Q: What is the target, and where does the binder sit?

A: It is [ribosomal protein bS18]-alanine N-acetyltransferase from Bacillota. The binder, a nanobody, covers a site of helices, strands and loops that mixes charged and hydrophobic side chains. All structures and outcomes here are computed, and none is confirmed by experiment.

Q: Here is the target: MRFERLEYKHLSQMAEIEREAFDMPWTENMFIPEVENPSAYYIVGVRGEEVVCYGGFHSVLDEAHVTNIAVKSTDRGKGIGKFLMSELISRAKLKGASVMMLEVRDGNVPAIKLYEGFGFRVVGVRKKYYNNLHDALIMTLDLNEDANGGV

And here is the starting binder: QVQLQESGGGLVQAGGSLRLSCAASGRTSFLHIMGWFRQAPGKEREFVTAILIGNGYTNYADSVKGRFTISRDNAKNTAYLQMNSLKPEDTAVYYCAGTTNPRAITSDDFDYWGQGTQVTVSS

The predicted pose of the binder on its target:
């Protein structure tokens, strides 16, 4: 498997992975503006022509807002999600972000544990009062703890 | 913990235009999407439009496509709704809304709500 920058050729397969991974999947049309968006960063993992995984964030002011991190169901449990998150964090730091934030469904224990392992902390909960959907955790990682975060 | 404040509502003749503003304050870092909803008397609140903050992707209800435009000034944490070619059917209280969910661009599941501003379109 090799990792590439986001290109238009990836979008249809990314939208397929979205539909299997998320209750409210992004569509191909929602990804189109990401390809040329200077405020976005995405990495895409491919095997031949097959998209296997992807992750990305938006830079908004000095913050990195994770939009997507997904691994095709047949390839989960192989450390790919950990690699994607590590790459996103490294890139956000290079772009000068002070904080990274994400939203994760409260029942997604493997993802929550992964994010906690990187130092993400829960800072809020988005409640679902209508339609009986799951709550979501809002988690943040402080990216400016280089000198103090090690101790 | 996000506060939303609408402004710009009022009375306008059919065929006219209005521009609504929504200023966000507080923990605005958590917002991925800002949007507009409306509620006419005796009707349920309905989706009008939303914008994804980080890439500018927009979604519009069919009833307003081509007449309404959403935009956002990220530095000011403010969303705008330009409403053109107004019809009496557009008469409603307009609510600004925001969500932390980057995937809610096509849903009505928003977390934060403004107090609403009245738009009245006279025939």
């Amino acid at each position: 498997m090799r990792f590439e920058r986001l290109e238009y050729k990836h979008l249809s397969q990314m939208a397929e992975i979205e539909r299997e991974a998320f209750d409210m999947p992004w569509t191909e049309n929602m990804f189109i503006p990401e390809v040329e968006n200077p405020s976005a960063y995405y990495i895409v993992g491919v095997r031949g022509e097959e998209v296997v995984c992807y992750g990305g964030f938006h830079s908004v002011l000095d913050e990195a807002h994770v939009t997507n991190i997904a691994v095709k169901s047949t390839d989960r449990g192989k450390g790919i999600g950990k690699f994607l998150m590590s790459e996103l964090i490294s890139r956000a730091k290079l772009k000068g972000a002070s904080v990274m934030m994400l939203e994760v469904r409260d029942g997604n224990v493997p993802a929550i544990k992964l994010y906690e392992g990187f130092g993400f902390r829960v800072v809020g909960v988005r409640k679902k009062y209508y339609n009986n959907l799951h709550d979501a955790l809002i988690m943040t990682l402080d990216l400016n703890e280089d000198a103090n975060g090690g101790v | 913990q996000v506060q939303l404040q609408e402004s710009g509502g009022g009375l306008v003749q059919a065929g006219g235009s209005l521009r609504l503003s929504c200023a966000a304050s507080g923990r605005t870092s958590f917002l991925h999407i800002m949007g507009w909803f409306r509620q006419a008397p005796g009707k349920e609140r309905e989706f009008v439009t939303a914008i994804l903050i980080g890439n500018g992707y927009t979604n519009y209800a069919d009833s307003v496509k081509g007449r309404f435009t959403i935009s956002r000034d990220n530095a000011k944490n403010t969303a705008y709704l330009q409403m053109n070619s107004l019809k009496p059917e557009d008469t409603a209280v307009y609510y600004c809304a925001g969500t932390t969910n980057p995937r809610a661009i096509t849903s009505d599941d928003f977390d934060y709500w403004g107090q609403g501003t009245q738009v009245t379109v006279s025939s």

How do they meet?

A: Numbering runs sequentially along each chain, without an antibody scheme, and residues are the binder's unless called the target's. CDR1 lies against target E63, H65 and M101. CDR2 reaches target W26, M30 and E34, while CDR3 stretches from target E18 to target R126. This design is the current lead until a variant beats it.

Q: Is L52M+G54V+S107E harmful or helpful?

A: Harmful, the prediction says. In CDR2, M52 lies against target W26 as leucine does. V54 trades glycine's backbone hydrogen bond to target N37 for contact with target H58, and neighbouring I53 and N55 lose contacts. In CDR3, E107 gives up a faint touch on target M24. Valine may distort the CDR2 turn, but its effect is not isolated.

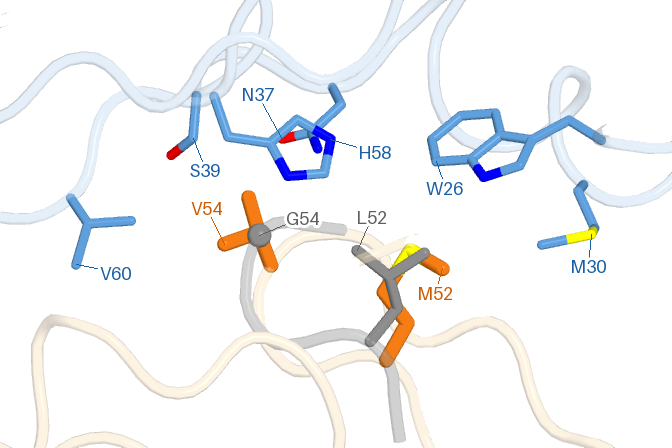
G54V and L52M near target W26, N37 and H58, with old side chains gray, new ones orange and target residues blue. Dashes in these pictures mark polar contacts in a single prediction; the text counts only contacts that most of the models share.

Q: In the model, does R27G+D111E tighten or loosen the complex?

A: It loosens the modelled complex. Position 27 in CDR1 has no lasting target contact either way. In CDR3, D111 rests against target R126, and the longer glutamate forms a salt bridge with it. That looks favorable, and small contacts elsewhere both come and go, so the contacts offer no clear explanation.

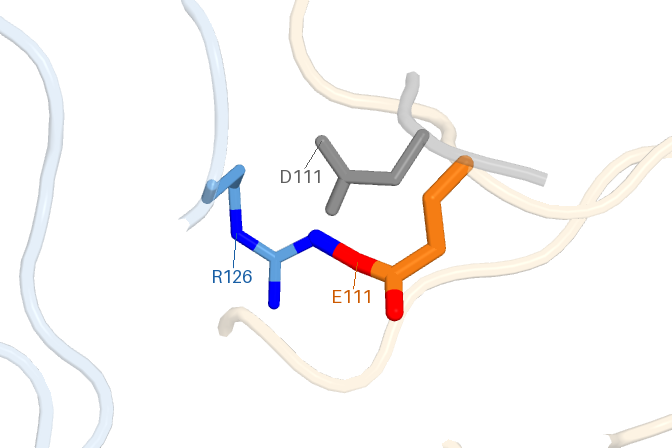
D111E beside target R126.

Q: Does P102L+R103K+D109F raise, lower or preserve predicted binding?

A: It lowers it greatly, and the model cannot place the binder reliably. In the lead's CDR3, P102 makes a backbone hydrogen bond to target W26, and D109 pairs with target R126. R103 forms a salt bridge with target E18, lies against target F22, M24 and W26, and bonds to the backbone of target T67. Any of the edits could be responsible.

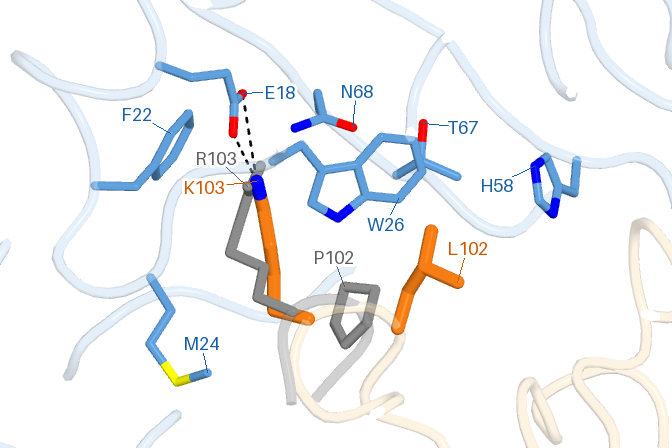
R103K and P102L among target E18, F22, M24 and W26.

Q: Is the binder worse than the current lead after T100I+I105V?

A: Yes, it is predicted to bind worse. In CDR3, I100 still touches target I138 but lacks the hydroxyl that bonds threonine to target E103. The shorter V105 meets target M24 instead of target M30. Lost polarity at one position or lost reach at the other may account for it.

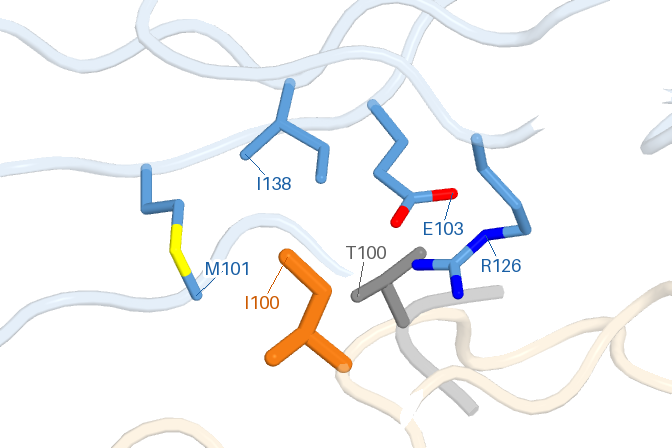
T100I near target E103 and I138.

Q: Can the Y57L+R103L variant out-bind the current lead?

A: No, it falls far short in the prediction, with no dependable placement. The lead's Y57, in CDR2, rests on target N29 and M30. Leucine offers less surface there, and at 103 it has no charge to pair with target E18. Both losses could matter.

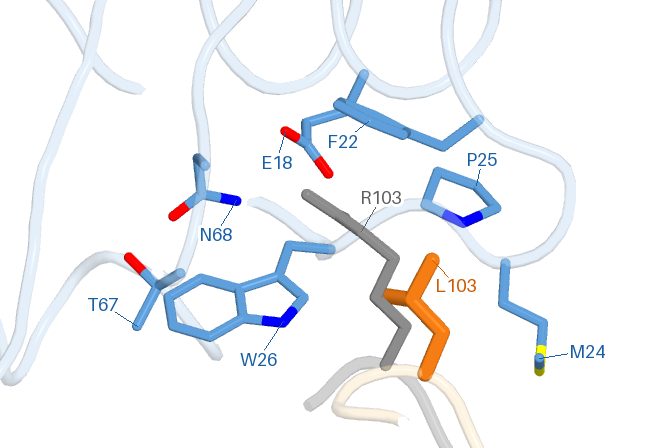
R103L overlaid on the lead's pose, near target E18, F22 and W26.

Q: Does Y57L+R103E harm or help?

A: It harms predicted binding severely, again leaving the binder's position uncertain. Besides removing the tyrosine ring, it would bring a negative charge toward target E18, where repulsion is plausible.

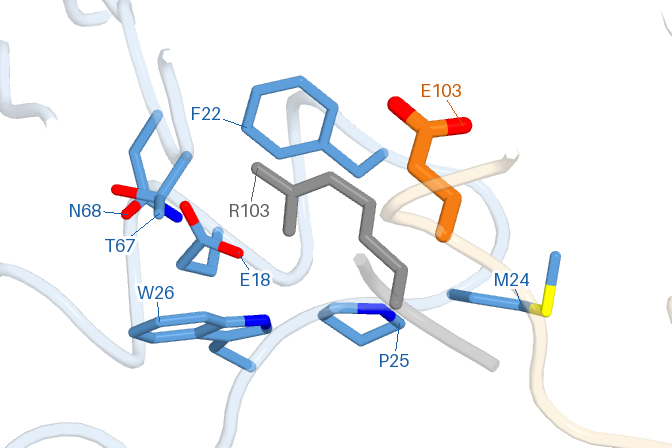
R103E overlaid on the lead's pose, near target E18, M24 and W26.

Q: Does S29A+Y57V tighten or loosen the modelled complex?

A: It loosens it greatly, and no trustworthy arrangement emerges. Alanine lacks the hydroxyl through which S29, in CDR1, bonds to target E63. Valine probably cannot cover target N29 and M30 as tyrosine does. The two effects cannot be separated.

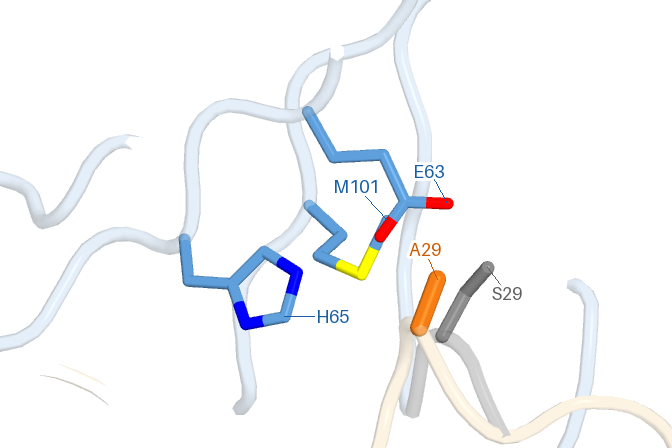
S29A overlaid on the lead's pose, beside target E63 and H65.

Q: Does D109W alone raise, lower or preserve binding?

A: It lowers predicted binding sharply, with no reliable complex to inspect. A small acid paired with target R126 becomes a large neutral ring. Lost charge, added bulk or both may be the cause, which also fits the variant containing D109F.

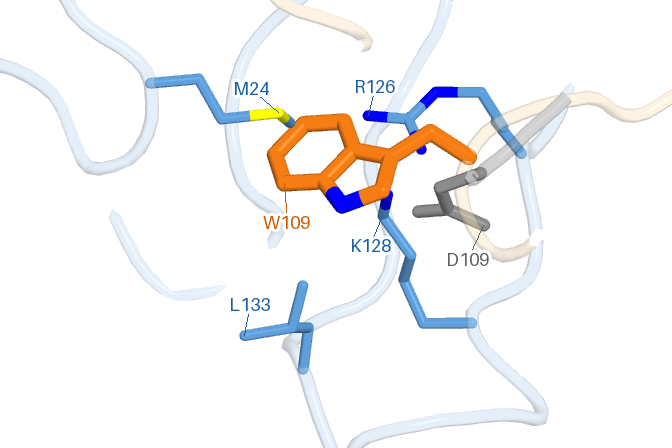
D109W overlaid on the lead's pose, near target R126 and K128.

Q: Does R103I make a worse binder than the current lead?

A: Yes, a far worse one in the model, which finds no convincing placement. This time position 103 is isolated. Isoleucine is hydrophobic, like target F22, M24 and W26, but that seems insufficient. Arginine combines a long packing surface with a charged tip that reaches target E18.

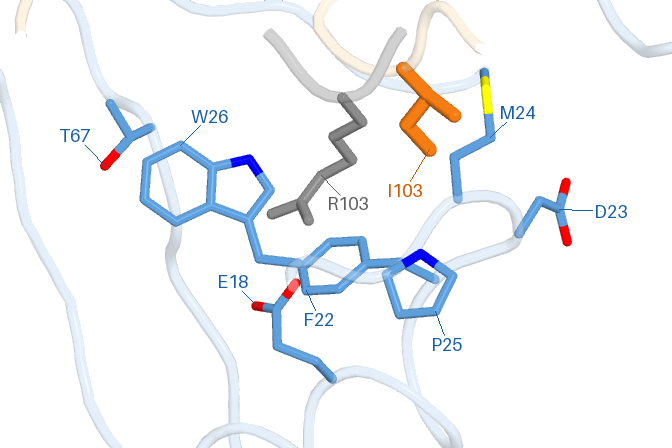
R103I overlaid on the lead's pose, among target E18, F22, M24 and W26.

Q: Can N101W out-bind the current lead?

A: No, it is expected to fall far short. In CDR3, N101 rests on target R126 and bonds through its backbone to target E103. Tryptophan may be too large for the loop to sit that way, though the variant's structure is too uncertain to tell.

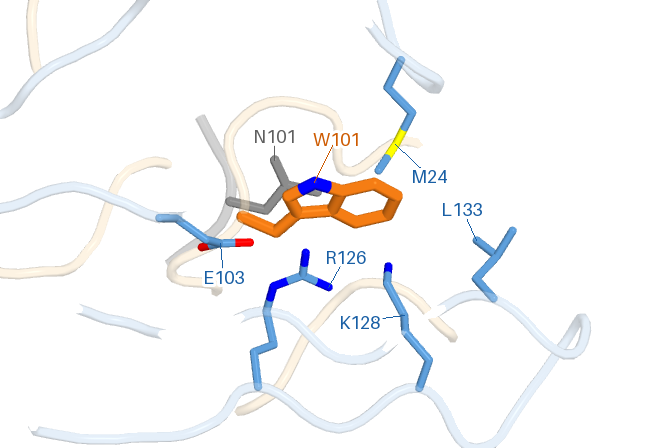
N101W overlaid on the lead's pose, near target E103 and R126.

Q: Is T99I+T100M+N101Q harmful or helpful?

A: Very harmful, by prediction, and the binder has no settled position. In the lead, T99 only grazes target R126, but T100 and N101 both hydrogen-bond to target E103. Enlarging these consecutive residues may disturb the fit of CDR3.

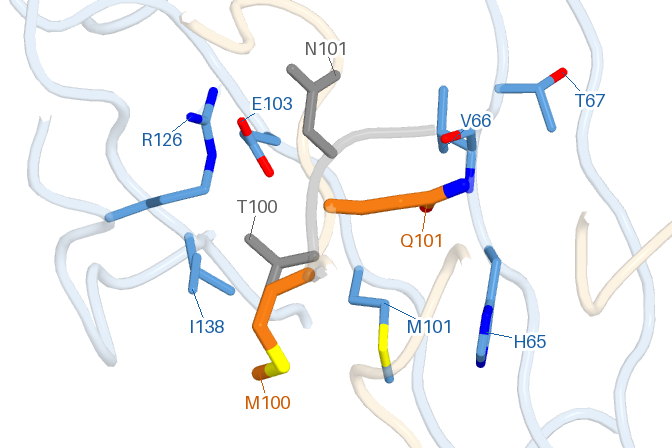
N101Q and T100M overlaid on the lead's pose, near target E103, R126 and I138.

Q: In the model, does H32K tighten or loosen the complex?

A: It tightens the modelled complex, and this variant becomes the current lead. In CDR1, lysine lies against target H65 just as histidine does. Elsewhere, T100 gains a hydrogen bond to target R126 and I53 leaves target V60. The flexible lysine may fit this strand surface better, though its own contacts do not show why.

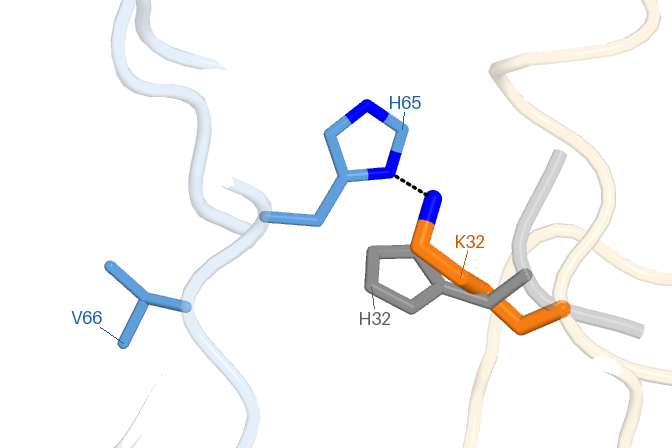
H32K beside target H65 and V66.

Q: With K32 in place, does F30W+L52M+P102S raise, lower or preserve binding?

A: It raises predicted binding, and all three edits join the current lead. In CDR1, W30 sets a larger ring on the same hydrophobic patch, target M101 and I138. M52 keeps target W26 and also reaches target M30, while S102 retains the backbone bond to target W26. Fuller packing may explain the gain, but no single edit can take the credit, and L52M also appears in an earlier losing variant.

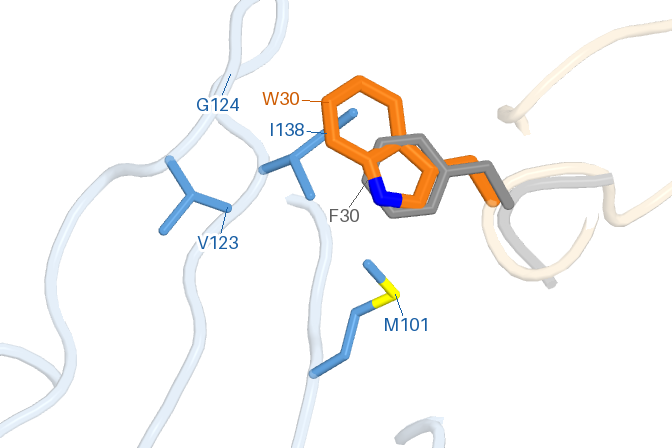
F30W near target M101, V123 and I138.

Q: Is the binder worse than this lead after T106A+D111M?

A: No, it is predicted to bind about the same, so the lead stays. Position 106 in CDR3 makes no persistent contact. M111 still rests on target R126 without aspartate's salt bridge, suggesting that this charge pair contributes little. The hydrogen bond from T100 to target E103 also disappears at no evident cost.

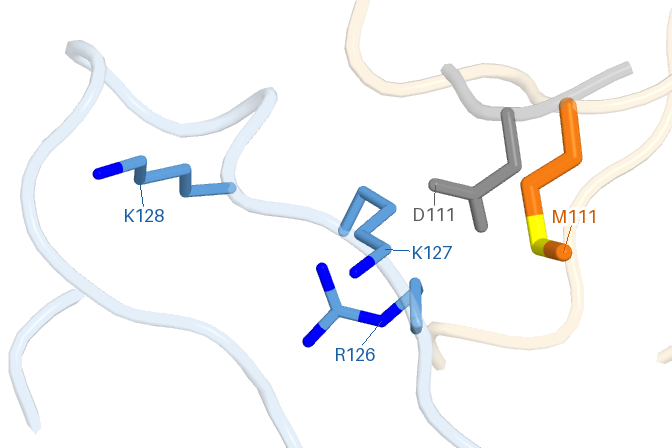
D111M near target R126 and K128.

Q: Can T100D+N101F out-bind the current lead?

A: No, it falls short in the prediction. F101 spreads across target E103, R126, A136 and I138, but D100 loses threonine's hydrogen bonds to target E103 and R126 and only brushes target I138. An acid near target E103 may be unfavorable, or the ring may strain the loop despite its wider contact.

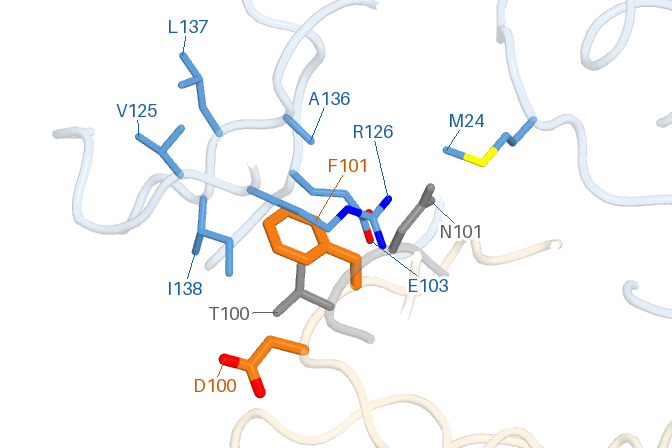
N101F and T100D near target E103, R126, A136 and I138.

Q: Is I53T+D108S harmful or helpful?

A: Helpful, according to the model, and both edits enter the current lead. Neither position 53 in CDR2 nor 108 in CDR3 holds a stable target contact before or after, and D111 loses its salt bridge to target R126. The contacts do not explain this gain.

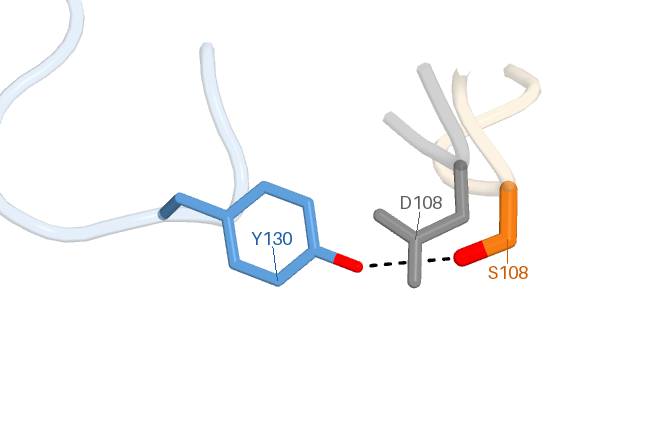
D108S with target Y130.

Q: Does G54V+N101Y+I105A tighten or loosen the complex?

A: It loosens the modelled complex greatly. Y101 lies against target E103 and hydrogen-bonds to target R126, but V54 again swaps the bond to target N37 for contact with target H58. The small A105 loses target M30. Each edit echoes an earlier losing variant, though their shares remain unknown.

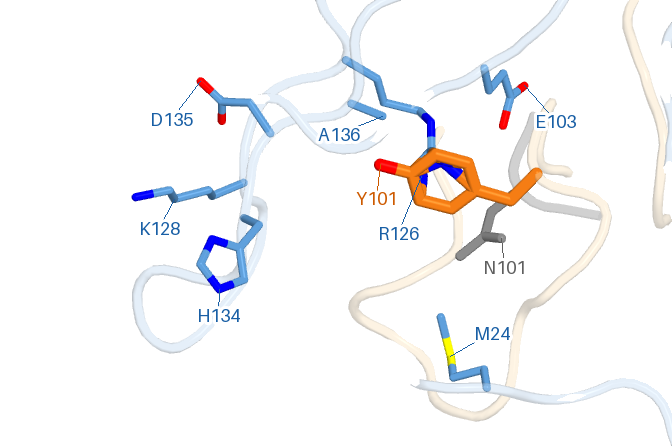
N101Y near target E103 and R126.

Q: Does R103Y+D111Y raise, lower or preserve binding?

A: It lowers predicted binding steeply, leaving no credible placement. Tyrosine at 103 cannot form the salt bridge to target E18, and at 111 it would add bulk beside target R126. Given R103I, losing arginine is the likelier cause.

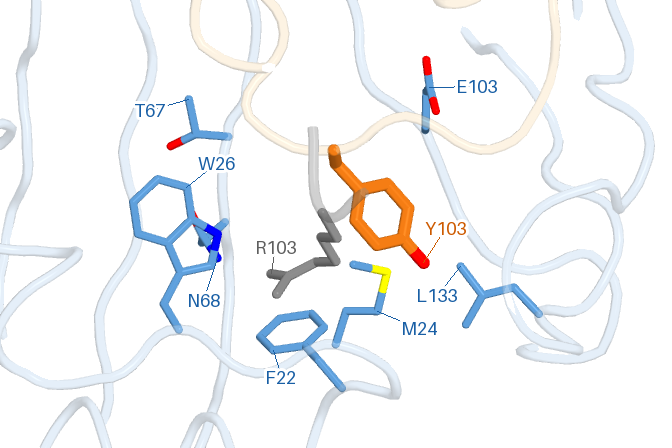
R103Y among target F22, M24 and W26.

Q: Which design is best overall?

A: The one carrying F30W+H32K+L52M+I53T+P102S+D108S. It is predicted to bind far better than the start, with a confidently modelled interface. Its sequence is: QVQLQESGGGLVQAGGSLRLSCAASGRTSWLKIMGWFRQAPGKEREFVTAIMTGNGYTNYADSVKGRFTISRDNAKNTAYLQMNSLKPEDTAVYYCAGTTNSRAITSSDFDYWGQGTQVTVSS

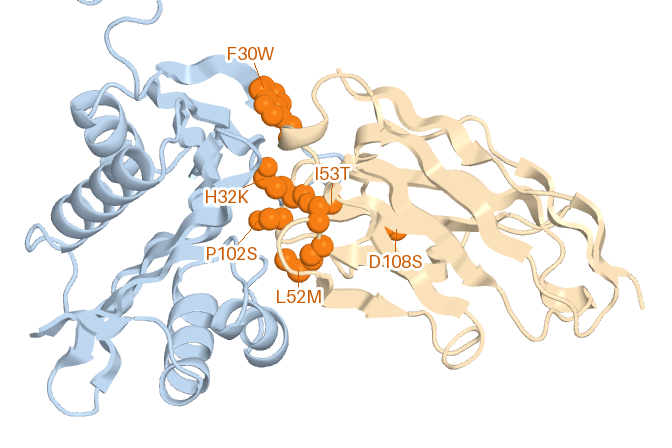
The whole final complex, with the target pale blue, the binder pale orange and side chains that differ from the start as orange spheres.

Q: What does this target want from a binder?

A: The predictions most clearly favor arginine at 103, paired with target E18 and lying against target F22, M24 and W26. Every variant replacing it fares far worse. They also favor compact, polar N101 and D109, which in the final design touch target R126 and Y129 respectively. Tryptophan alone at either position is very costly.

In CDR1, they favor lysine at 32, the only gain traced to a single edit, which ends up hydrogen-bonded to target H65. The best design also places a large aromatic at 30 on target M101, V123 and I138, methionine at 52 on target W26, and polar N55 at target E34.

Combined edits give weaker support for keeping S29 at target E63, glycine at 54 by target N37, threonine at 100, and Y57 and I105 against target M30. The changes to avoid, on these predictions, are replacing R103, putting bulky rings at 101 or 109, and shrinking the side chains that cover target M30.